# Supplementary Note: Sequence Changes at an Antibody Interface with a LuxR-Type Regulator Domain

## The target and its site

The target is a LuxR C-terminal-related transcriptional regulator from *Mycolicibacterium*; the sequence shown may be one domain of it. Domains of this family typically bind DNA through a helix-turn-helix.

Target sequence: MTTTRNATSDGCSCGFRQGQHLTSTATARPHLTERQREVILAWLQYGTKERVAEELFVTASTVKTHLQRVRQSYTDAGRPASSKFALFIRAVQDGLIDIRDDEMLRRFFANHDDR

The binder is an antibody Fv, a heavy-chain and a light-chain variable domain. Numbering runs sequentially along each chain shown.

Starting design, heavy chain then light chain: VH: DVQLQESGPSLVKPSQTLSLTCSVTGDSVTSDYWSWIRKFPGNRLEYMGFVNDDGRAYYNPSLKSRISITRDTSKNQYYLDLNSVTTEDTATYYCANLANNYWGQGTLVTVSA VL: DIVLTQSPATLSVTPGNSVSLSCRASQSVSIFFHWYQQKSHESPRLLIKYTSQRESGIPSRFSGSGSGTDFTLSINSVETEDFGMYFCQQSSGGDLTFGGGTKLEIK

A model of the two together, with the target as the first chain:
Amino acid sequence: MTTTRNATSDGCSCGFRQGQHLTSTATARPHLTERQREVILAWLQYGTKERVAEELFVTASTVKTHLQRVRQSYTDAGRPASSKFALFIRAVQDGLIDIRDDEMLRRFFANHDDR
Amino acid sequence: DVQLQESGPSLVKPSQTLSLTCSVTGDSVTSDYWSWIRKFPGNRLEYMGFVNDDGRAYYNPSLKSRISITRDTSKNQYYLDLNSVTTEDTATYYCANLANNYWGQGTLVTVSA
Amino acid sequence: DIVLTQSPATLSVTPGNSVSLSCRASQSVSIFFHWYQQKSHESPRLLIKYTSQRESGIPSRFSGSGSGTDFTLSINSVETEDFGMYFCQQSSGGDLTFGGGTKLEIK
Repeated sequence: MTTTRNATSDGCSCGFRQGQHLTSTATARPHLTERQREVILAWLQYGTKERVAEELFVTASTVKTHLQRVRQSYTDAGRPASSKFALFIRAVQDGLIDIRDDEMLRRFFANHDDR
Repeated sequence: DVQLQESGPSLVKPSQTLSLTCSVTGDSVTSDYWSWIRKFPGNRLEYMGFVNDDGRAYYNPSLKSRISITRDTSKNQYYLDLNSVTTEDTATYYCANLANNYWGQGTLVTVSA
Repeated sequence: DIVLTQSPATLSVTPGNSVSLSCRASQSVSIFFHWYQQKSHESPRLLIKYTSQRESGIPSRFSGSGSGTDFTLSINSVETEDFGMYFCQQSSGGDLTFGGGTKLEIK
């Protein structure tokens, strides 16, 4: 396996220069709590902070704070999610939404499309 | 690493208030929503309510007039108070965090004269 | 309140056979629809979240499906450890409810 920065970092420079970082092929994923995942899914499904707040039994101000923290987590990972569409793309990339799962997509869009 | 433990009386007389404590270790009661659920002798589950991450509580409408769920962030605990109990309130009571799938072991409370 | 009606109340099965457990909602529910297992003397255990997503550590013989008002938990090739109670749960429109449960028992 190709040596990566995670296992061989600076611990031993025995005259050795591991000078080039091997490019990671993995996409960095932010650390999202299960509550933040619920906020993302409700936000993408219902479209307004007020509806998300109602669904999750919090204030709209709390929803705003959650979304801000989620967006910051993505920004810190180098994968900005500043719009609702960008966040949807990130959710698909990270497996929160599987676009090949018709059951999940029907559940998701059925409630949204009715309104 | 996260543990929830119910504590309180195992026997309560009719018309009294049932009071339970959930002690949480390994996570903060302010970080999520925290629930009370009960299982009746016939194995039916009832969602009783929760206190949310912003401190608001939600109650099952069937219990709304008798139930209170509160928290004490300095002790990292949350509480169930159920007023005016009857024998129909005999159940195993669980505290839980459903978002993270944390459950207490449950405590049986019997309401009997 | 959104009422979740599970059927059948009791389902007897020989280990190795497959079963489907039904949950019907009294009105359309959100994506927040989940399945739990509870064995005797244990706390409930989350199996499937968001209708179809298997929780970490849950065997692949468990799967969930459904939309609108009709939801199904499928167990392929039931094992002896699978016997116990199964509950559906939803949290939509300011309401949070469990189904009445299905008891899965050995035939």

Every structure and every binding outcome below is computed; nothing here has been measured.

The site is mostly helical and rich in charge. Target Glu34, Arg35, Glu38, Leu41, Ala42 and Gln45 lie in helices, as do Glu54, Glu55, Thr62, His66 and Arg107, while Phe57, Val58 and Thr59 form a loop. In the starting model, heavy-chain Asp32 and Tyr33 rest against Arg35, Phe50 against Phe57, and Asp53 against Val58. Light-chain Phe32 lies against Glu38, Ala42 and Glu55, Tyr50 meets Glu38 and Leu41, and Lys49 forms a salt bridge with Glu34. The backbones of light-chain Val29 and Ser30 hydrogen-bond to Arg107.

The starting design is the first incumbent. Each trial modifies the incumbent, and its swaps are kept only if the variant is predicted to bind better.

## CDR-H2, CDR-H1 and the light-chain edge

Trial 1 combines heavy-chain F50K + N52M with light-chain S30Y. Set against the incumbent, this variant is predicted to be a much weaker binder of the target. Phe50 had lain against target Phe57, with Asn52 at the margin of the same residue, and the backbone of Ser30 had bonded to Arg107. The model finds no reliable placement for the replacements. Lysine probably suits aromatic Phe57 less well than phenylalanine does, but the three swaps cannot be separated.

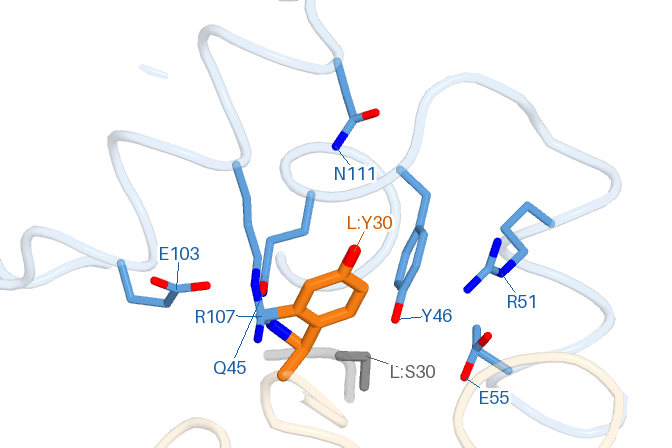
Close-up of light-chain S30Y, with the old side chain gray, the new one orange and target residues, including Gln45, Tyr46, Glu55 and Arg107, blue. The close-ups each come from a single predicted structure, whose polar contacts are dashed; a bond that most other predictions lack is treated as absent in the text.

Trial 2 combines heavy-chain D53N with light-chain V29S + S52G. There is reason to expect that this set makes binding to the target much weaker. Asp53 had rested against Val58, the backbone of Val29 had bonded to Arg107, and Ser52 had hydrogen-bonded to Asp101. Glycine has no side chain to replace that last bond, a likely cost. The variant's own contacts are too uncertain to read.

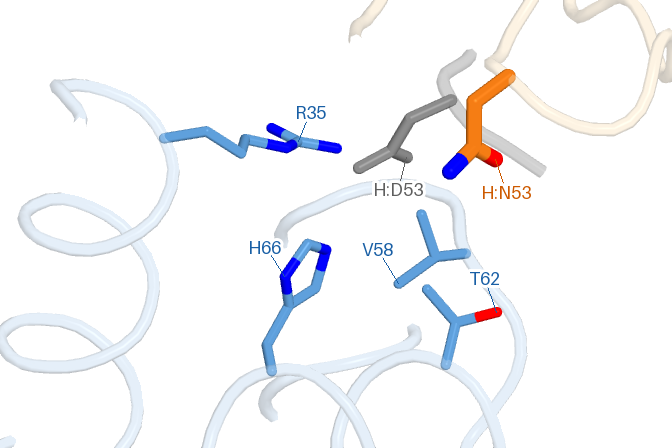
Close-up of heavy-chain D53N, the variant laid onto the earlier design's pose, with target Arg35, Val58, Thr62 and His66.

Trial 3 combines heavy-chain A99H with light-chain F32Y + S52K. Due to these swaps, the predicted interaction is severely undermined. Ala99 had only grazed Glu38, whereas Phe32 had held Glu38, Ala42 and Glu55, and Ser52 had bonded to Asp101. Tyrosine keeps the aromatic ring but adds a polar hydroxyl, which may sit poorly near Ala42. With no dependable pose, the contacts cannot show which swap matters most.

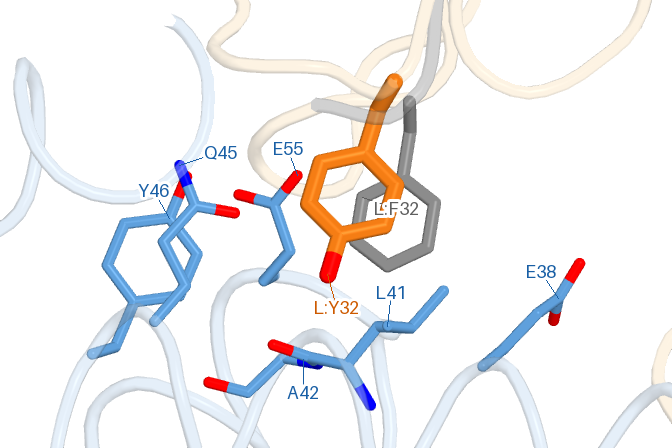
Close-up of light-chain F32Y, the variant laid onto the earlier design's pose, with target Glu38, Leu41, Ala42, Gln45, Tyr46 and Glu55.

Trial 4 combines heavy-chain Y33H + N52F with light-chain S52R. Carrying them, the binder is predicted to bind far worse than the incumbent. Tyr33 had lain against Arg35, Asn52 had skirted Phe57, and light-chain Ser52 had bonded to Asp101. Histidine is smaller than tyrosine and may cover Arg35 less fully. The new side chains have no trustworthy position, so this remains a guess.

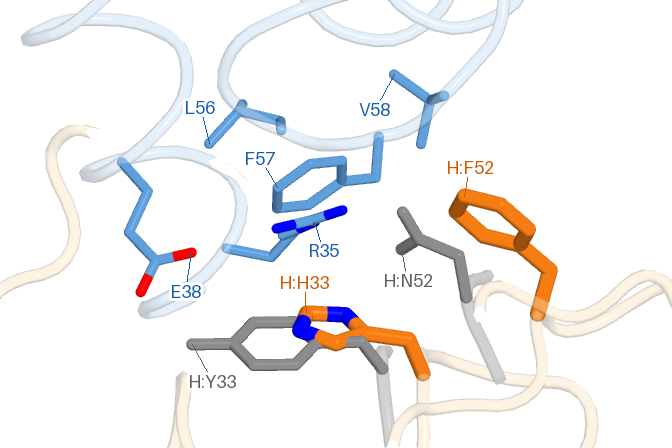
Close-up of heavy-chain N52F and Y33H, the variant laid onto the earlier design's pose, with target Arg35, Glu38, Leu56, Phe57 and Val58.

Trial 5 combines heavy-chain F50Y + Y58F with light-chain F33H. The set was evaluated for its effect on binding to the target, and the predicted call is strongly unfavorable. Only Phe50 had a steady target contact, against Phe57; Tyr58 and light-chain Phe33 had none. Tyrosine adds a polar hydroxyl beside that nonpolar partner, a possible cost. The modelled placement is again too unsure to settle the matter.

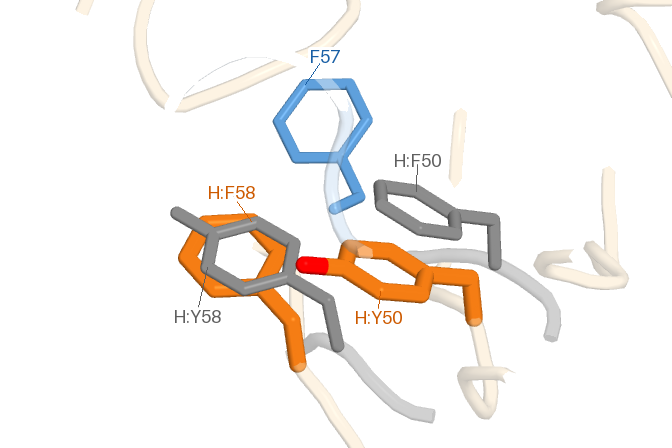
Close-up of heavy-chain F50Y and Y58F, with target Phe57.

## The Arg35 and Glu34 region, with CDR-H3

Trial 6 combines heavy-chain D32N + N100D with light-chain Y50N. Predicted affinity class for the set: severely compromised. Here the contacts can be read. Asn32 still lies against Arg35 and hydrogen-bonds to it, and the Asp100 side chain bonds to Arg35's backbone. Light-chain Asn50 keeps Leu41 but loses Glu38; nearby, Phe32 gains Leu41 and Ile31 loses Gln45. Asn32 lacks the negative charge that suits Arg35, which may contribute, though the modest contact changes do not explain so large a drop.

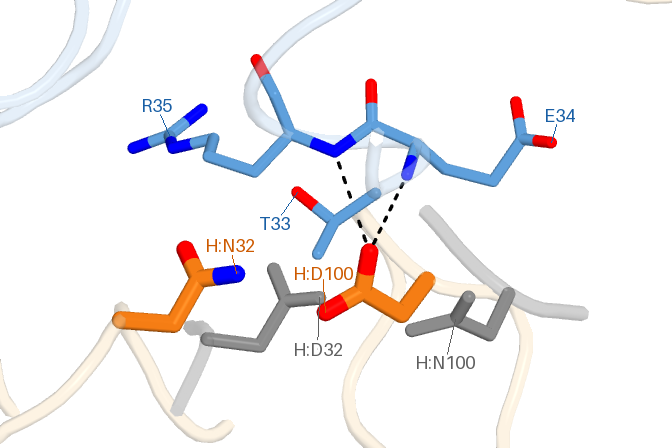
Close-up of heavy-chain D32N and N100D, with target Thr33, Glu34 and Arg35.

Trial 7 combines heavy-chain Y58R + N100Y with light-chain G94A. Set against the incumbent, this variant is predicted to be a far weaker binder of the target. The replaced residues had done little: Tyr58 made no steady contact, Asn100 brushed Glu34, and Gly94 came near Glu54 and Phe57. All three new side chains are bulkier or longer, so crowding is possible, but the old contacts do not explain the loss and the new ones are not resolved.

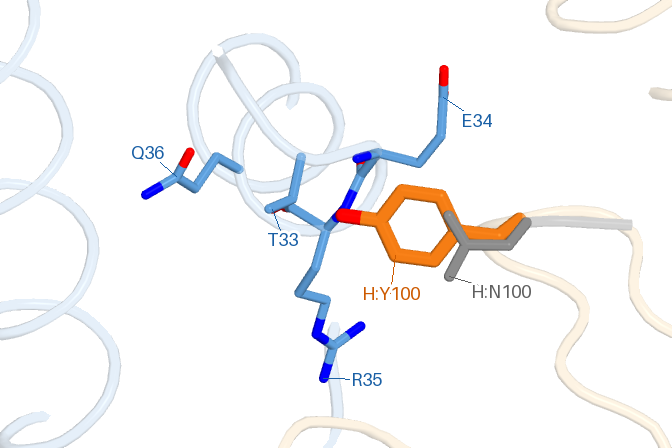
Close-up of heavy-chain N100Y, the variant laid onto the earlier design's pose, with target Thr33, Glu34, Arg35 and Gln36.

## The tip of CDR-H2

Trial 8 combines heavy-chain D53E + Y58A + A99G. There is reason to expect that this set makes binding to the target stronger, and all three swaps pass into the new incumbent. Asp53 had touched Val58; Glu53 instead forms a salt bridge with Arg35, hydrogen-bonds to His66 and lies against Thr62 and His66. Ala58 now meets Phe57, while Gly99 stays at the edge of Glu34 and Glu38. Elsewhere, heavy-chain Arg56 reaches Phe57, and light-chain Tyr50 and Ser92 bond to Glu34 and Glu55. Glutamate's extra length, with its charge kept, plausibly helps it engage Arg35, but the trial does not isolate it.

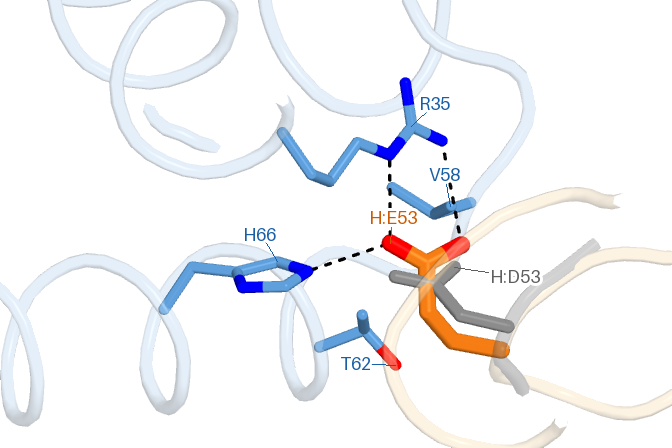
Close-up of heavy-chain D53E, with target Arg35, Val58, Thr62 and His66.

Trial 9 combines heavy-chain E53Y + A58Y with light-chain V29D. Due to these swaps, the predicted interaction is severely undermined. Glu53 had supplied the salt bridge with Arg35 and the contacts with Thr62 and His66, Ala58 had touched Phe57, and Val29's backbone had bonded to Arg107. Tyrosine at 53 carries no negative charge for Arg35, a likely part of the loss. None of the three new residues is placed with confidence.

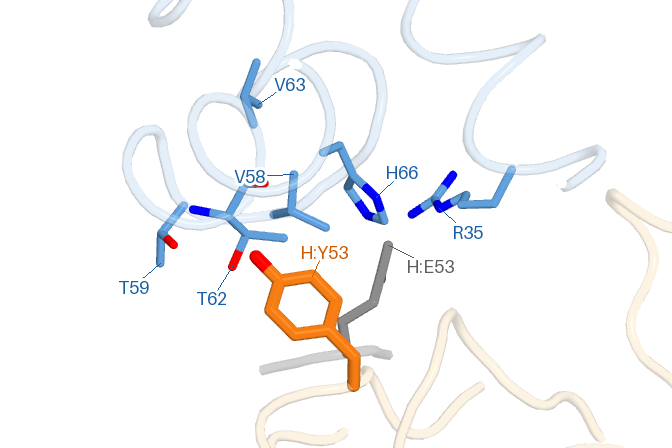
Close-up of heavy-chain E53Y, the variant laid onto the earlier design's pose, with target Arg35, Val58, Thr59, Thr62, Val63 and His66.

Trial 10 combines heavy-chain E53D + A57T + G99A. Carrying them, the binder is predicted to bind worse than the incumbent. Asp53 gives up Arg35 and His66, turning to Val58, Thr59 and Thr62, where its side chain hydrogen-bonds to both threonines and to Thr59's backbone. Ala99 now lies against Arg35, and Thr57 has no steady contact. Asp54 loses its bond to Thr59's backbone, Arg56 leaves Phe57, and light-chain Val29 loses Arg107, though Gly93's backbone bonds to Glu55. The shorter aspartate may simply fall short of Arg35.

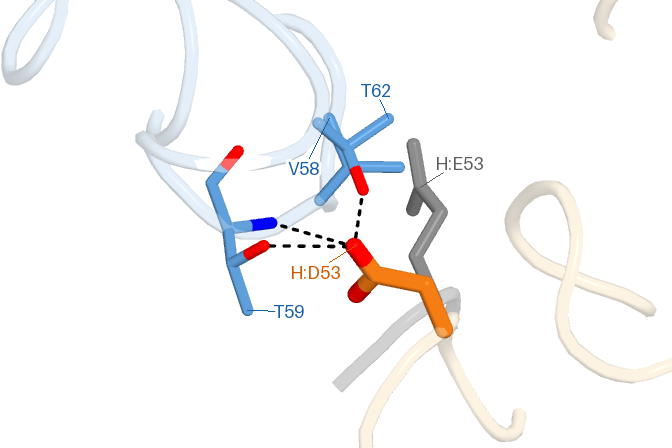
Close-up of heavy-chain E53D, the old binder laid onto the new pose, with target Val58, Thr59 and Thr62.

Trial 11 combines heavy-chain F50I + D54T with light-chain G94H. The set was evaluated for its effect on binding to the target, and the predicted call is strongly unfavorable. Phe50 had covered Phe57; Asp54 had hydrogen-bonded to Thr59 and Thr62 and to Thr59's backbone; Gly94 had skimmed Phe57. Isoleucine is nonpolar but lacks an aromatic ring to set against Phe57, which may matter. The replacements have no well-defined positions.

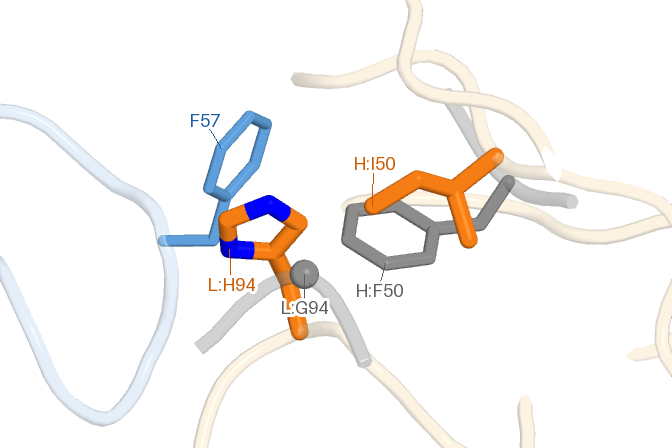
Close-up of light-chain G94H and heavy-chain F50I, the variant laid onto the earlier design's pose, with target Phe57.

## The light-chain face and its heavy-chain neighbors

Trial 12 combines light-chain F32N + Y50I + G93D. Predicted affinity class for the set: severely compromised. Phe32 had lain against Glu38, Ala42, Glu55 and Leu56, Tyr50 had bonded to Glu34 and touched Leu41, and Gly93 had paired backbone to backbone with Glu55. Aspartate at 93 brings negative charge toward an acidic patch, a plausible source of repulsion. The new arrangement itself cannot be read.

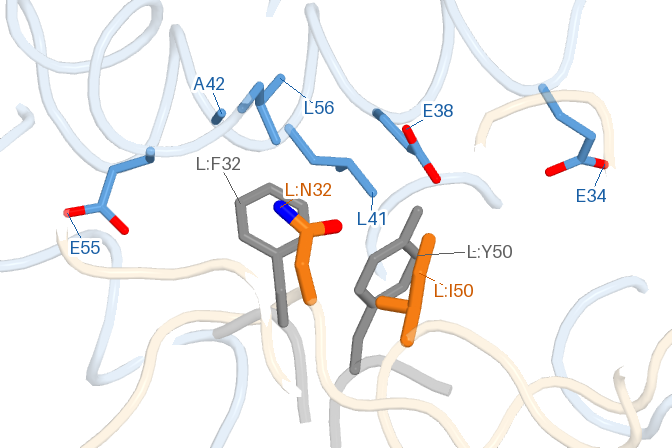
Close-up of light-chain F32N and Y50I, with target Glu34, Glu38, Leu41, Ala42, Glu55 and Leu56.

Trial 13 combines heavy-chain Y33N with light-chain F32K + T51D. Set against the incumbent, this variant is predicted to be a weaker binder of the target. New polar contacts do form: Asn33 hydrogen-bonds to Arg35, Lys32 makes a salt bridge with Glu38, and Asp51 makes one with Arg107. Heavy-chain Asn100 also gains Glu34. Against this, Lys32 gives up Ala42, Glu55 and Leu56 and sits near like-charged Arg35, while Tyr50 loses its bond to Glu34. The lost nonpolar contact probably outweighs the added charge pairs.

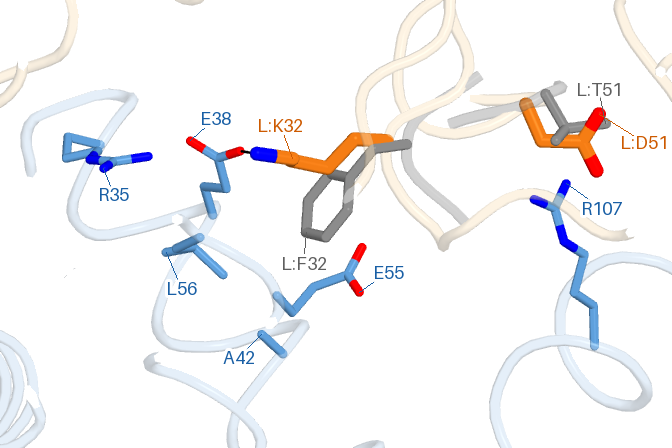
Close-up of light-chain F32K and T51D, with target Arg35, Glu38, Ala42, Glu55, Leu56 and Arg107.

Trial 14 combines heavy-chain D32Y + N52F with light-chain Y50N. There is reason to expect that this set makes binding to the target much weaker. In the incumbent, Asp32 forms a salt bridge with Arg35, Asn52's side chain bonds to Phe57's backbone and touches Val58, and Tyr50 engages Glu34 and Leu41. Tyrosine at 32 cannot supply the negative charge Arg35 had faced, a likely cost. No firm contacts emerge for the variant.

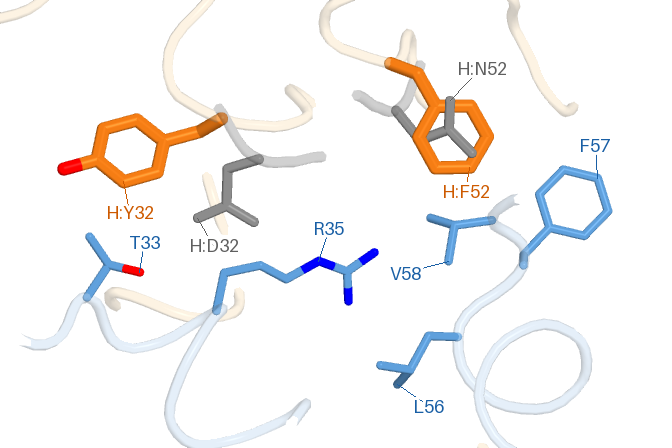
Close-up of heavy-chain N52F and D32Y, the variant laid onto the earlier design's pose, with target Thr33, Arg35, Leu56, Phe57 and Val58.

Trial 15 combines heavy-chain N52V + G99K with light-chain G94D. Due to these swaps, the predicted interaction is severely undermined. Valine's side chain cannot make the hydrogen bond that Asn52 gave to Phe57's backbone, which may explain part of the loss. Gly99 had only neared Glu34 and Glu38, and Gly94 had only neared Phe57. The replacements' positions remain unresolved.

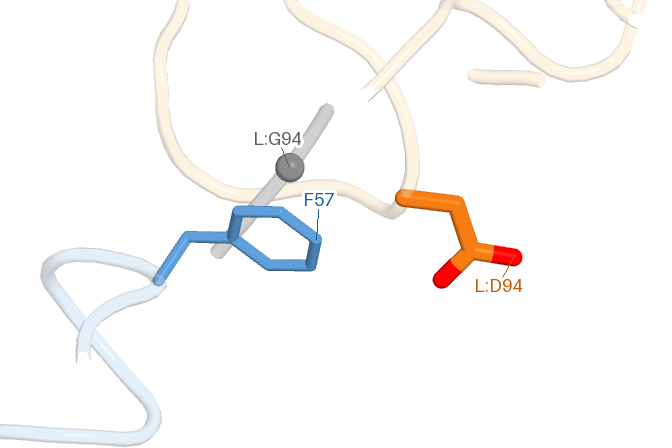
Close-up of light-chain G94D, the variant laid onto the earlier design's pose, with target Phe57.

## CDR-H2 with CDR-L3, and CDR-L1

Trial 16 combines heavy-chain D54E + A57T with light-chain G93K. Carrying them, the binder is predicted to bind better than the incumbent, and all three swaps are carried forward. Glu54 keeps the hydrogen bonds to Thr59 and Thr62 and adds contact with Val58 and Thr62. Lys93 keeps the backbone pairing with Glu55 and adds a salt bridge with Glu54 of the target. Thr57 remains marginal. Asn100 gains Glu34 and Ile31 gains Tyr46, whereas Val29 and Ser30 lose Arg107 and Tyr50 loses Glu34. Lysine's positive charge plausibly suits this acidic patch, though credit cannot be divided.

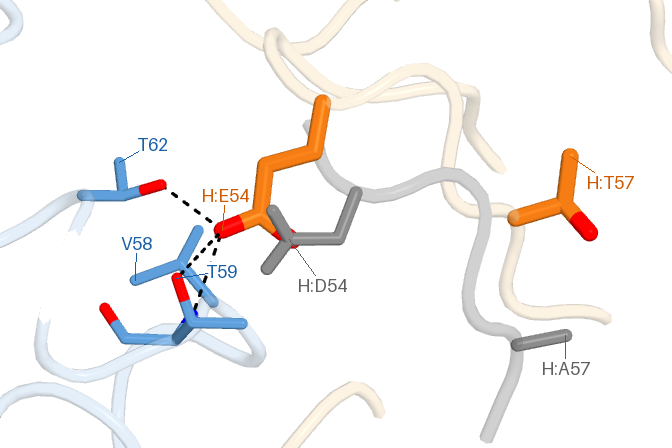
Close-up of heavy-chain D54E and A57T, with target Val58, Thr59 and Thr62.

Trial 17 combines heavy-chain D27E with light-chain I31L + Y50F. The set was evaluated for its effect on binding to the target, and the predicted call is unfavorable. Ile31 had lain against Leu41, Ala42, Gln45, Tyr46 and Arg107, with a backbone bond to Tyr46; Leu31 keeps only Leu41 and Gln45. Phe50 holds Leu41 and gains Glu38, and position 27 has no steady contact either way. Leucine's different branching may fit less well here.

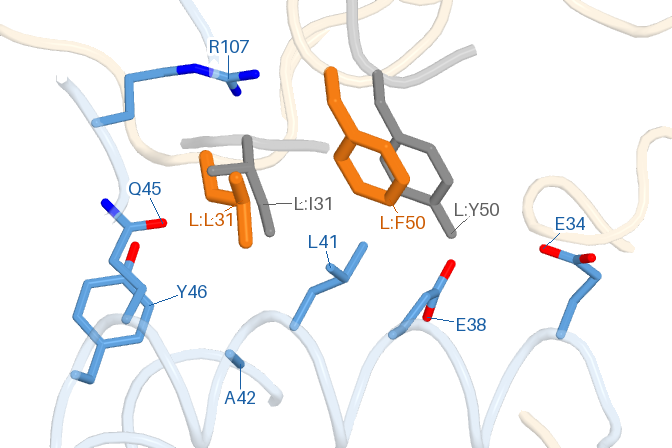
Close-up of light-chain I31L and Y50F, with target Glu34, Glu38, Leu41, Ala42, Gln45, Tyr46 and Arg107.

Trial 18 combines heavy-chain Y102R with light-chain S91A + S92F. Predicted affinity class for the set: compromised. Ser92 had hydrogen-bonded to Glu55; Phe92 merely approaches it, and its nonpolar side chain cannot restore that bond. Residue 91 stays peripheral and residue 102 has no steady contact. The whole pose shifts: Ile31 loses Tyr46 and Lys49 loses its salt bridge with Glu34, while Ser52 gains Asp101.

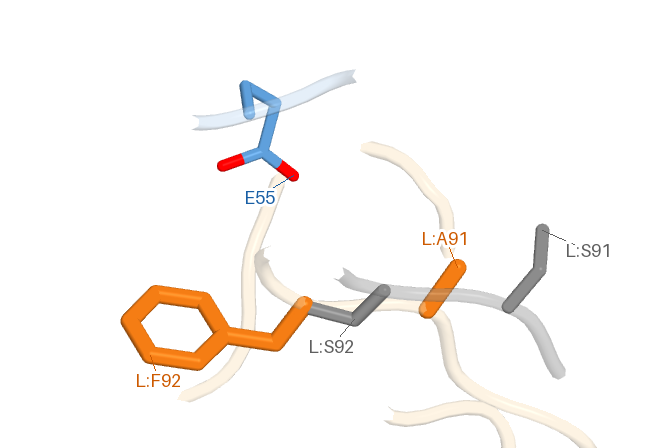
Close-up of light-chain S92F and S91A, with target Glu55.

## The resulting interface

The incumbent from trial 16 is the overall best, predicted to bind far more strongly than the starting design. It carries heavy-chain D53E + D54E + A57T + Y58A + A99G and light-chain G93K.

Final design, heavy chain then light chain: VH: DVQLQESGPSLVKPSQTLSLTCSVTGDSVTSDYWSWIRKFPGNRLEYMGFVNEEGRTAYNPSLKSRISITRDTSKNQYYLDLNSVTTEDTATYYCANLGNNYWGQGTLVTVSA VL: DIVLTQSPATLSVTPGNSVSLSCRASQSVSIFFHWYQQKSHESPRLLIKYTSQRESGIPSRFSGSGSGTDFTLSINSVETEDFGMYFCQQSSKGDLTFGGGTKLEIK

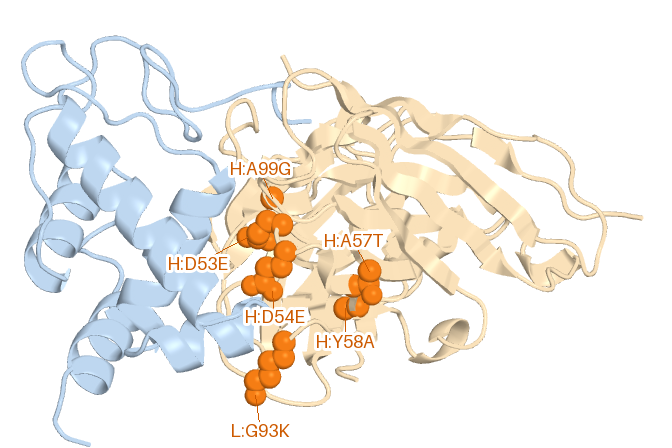
The whole final complex, with the target pale blue, the binder pale orange and the side chains that differ from the start shown as orange spheres.

## What this target wants from a binder

The predictions favor acidic side chains facing Arg35. Heavy-chain Asp32 and Glu53 both form salt bridges with it in the final model, and every set that removes either charge is predicted to be weaker. At 53, glutamate appears in both improved sets, and the return to aspartate accompanies a loss. Glu54 serves a different partner, the Thr59 and Thr62 region, where a side chain that can hydrogen-bond and also reach Val58 looks suitable.

Around Phe57, the predictions favor keeping heavy-chain Phe50, since lysine, tyrosine and isoleucine all appear in much weaker sets. Asn52 is best left polar, as methionine, phenylalanine and valine fare no better. Small residues look suitable at 58 and 99: alanine and glycine arrive together in an improved set, and bulkier choices accompany losses. Position 57 seems permissive, with threonine in one weaker set and one stronger one.

On the light chain, Phe32 and Ile31 supply nonpolar contact around Ala42, and no replacement tried at either is predicted to help. Tyr50 also looks worth keeping, though its losses always come with other swaps. Near Glu54 and Glu55, Lys93 and Ser92 suit the acidic surface, whereas aspartate at 93 accompanies a large loss. Gly94 is best left alone, for reasons the contacts do not reveal.

What to avoid, then, is negative charge at light-chain 93, loss of negative charge opposite Arg35, and polar replacements for the light-chain's buried-type Phe32. Because every trial changes three residues at once, these remain predicted tendencies rather than proven effects of single residues.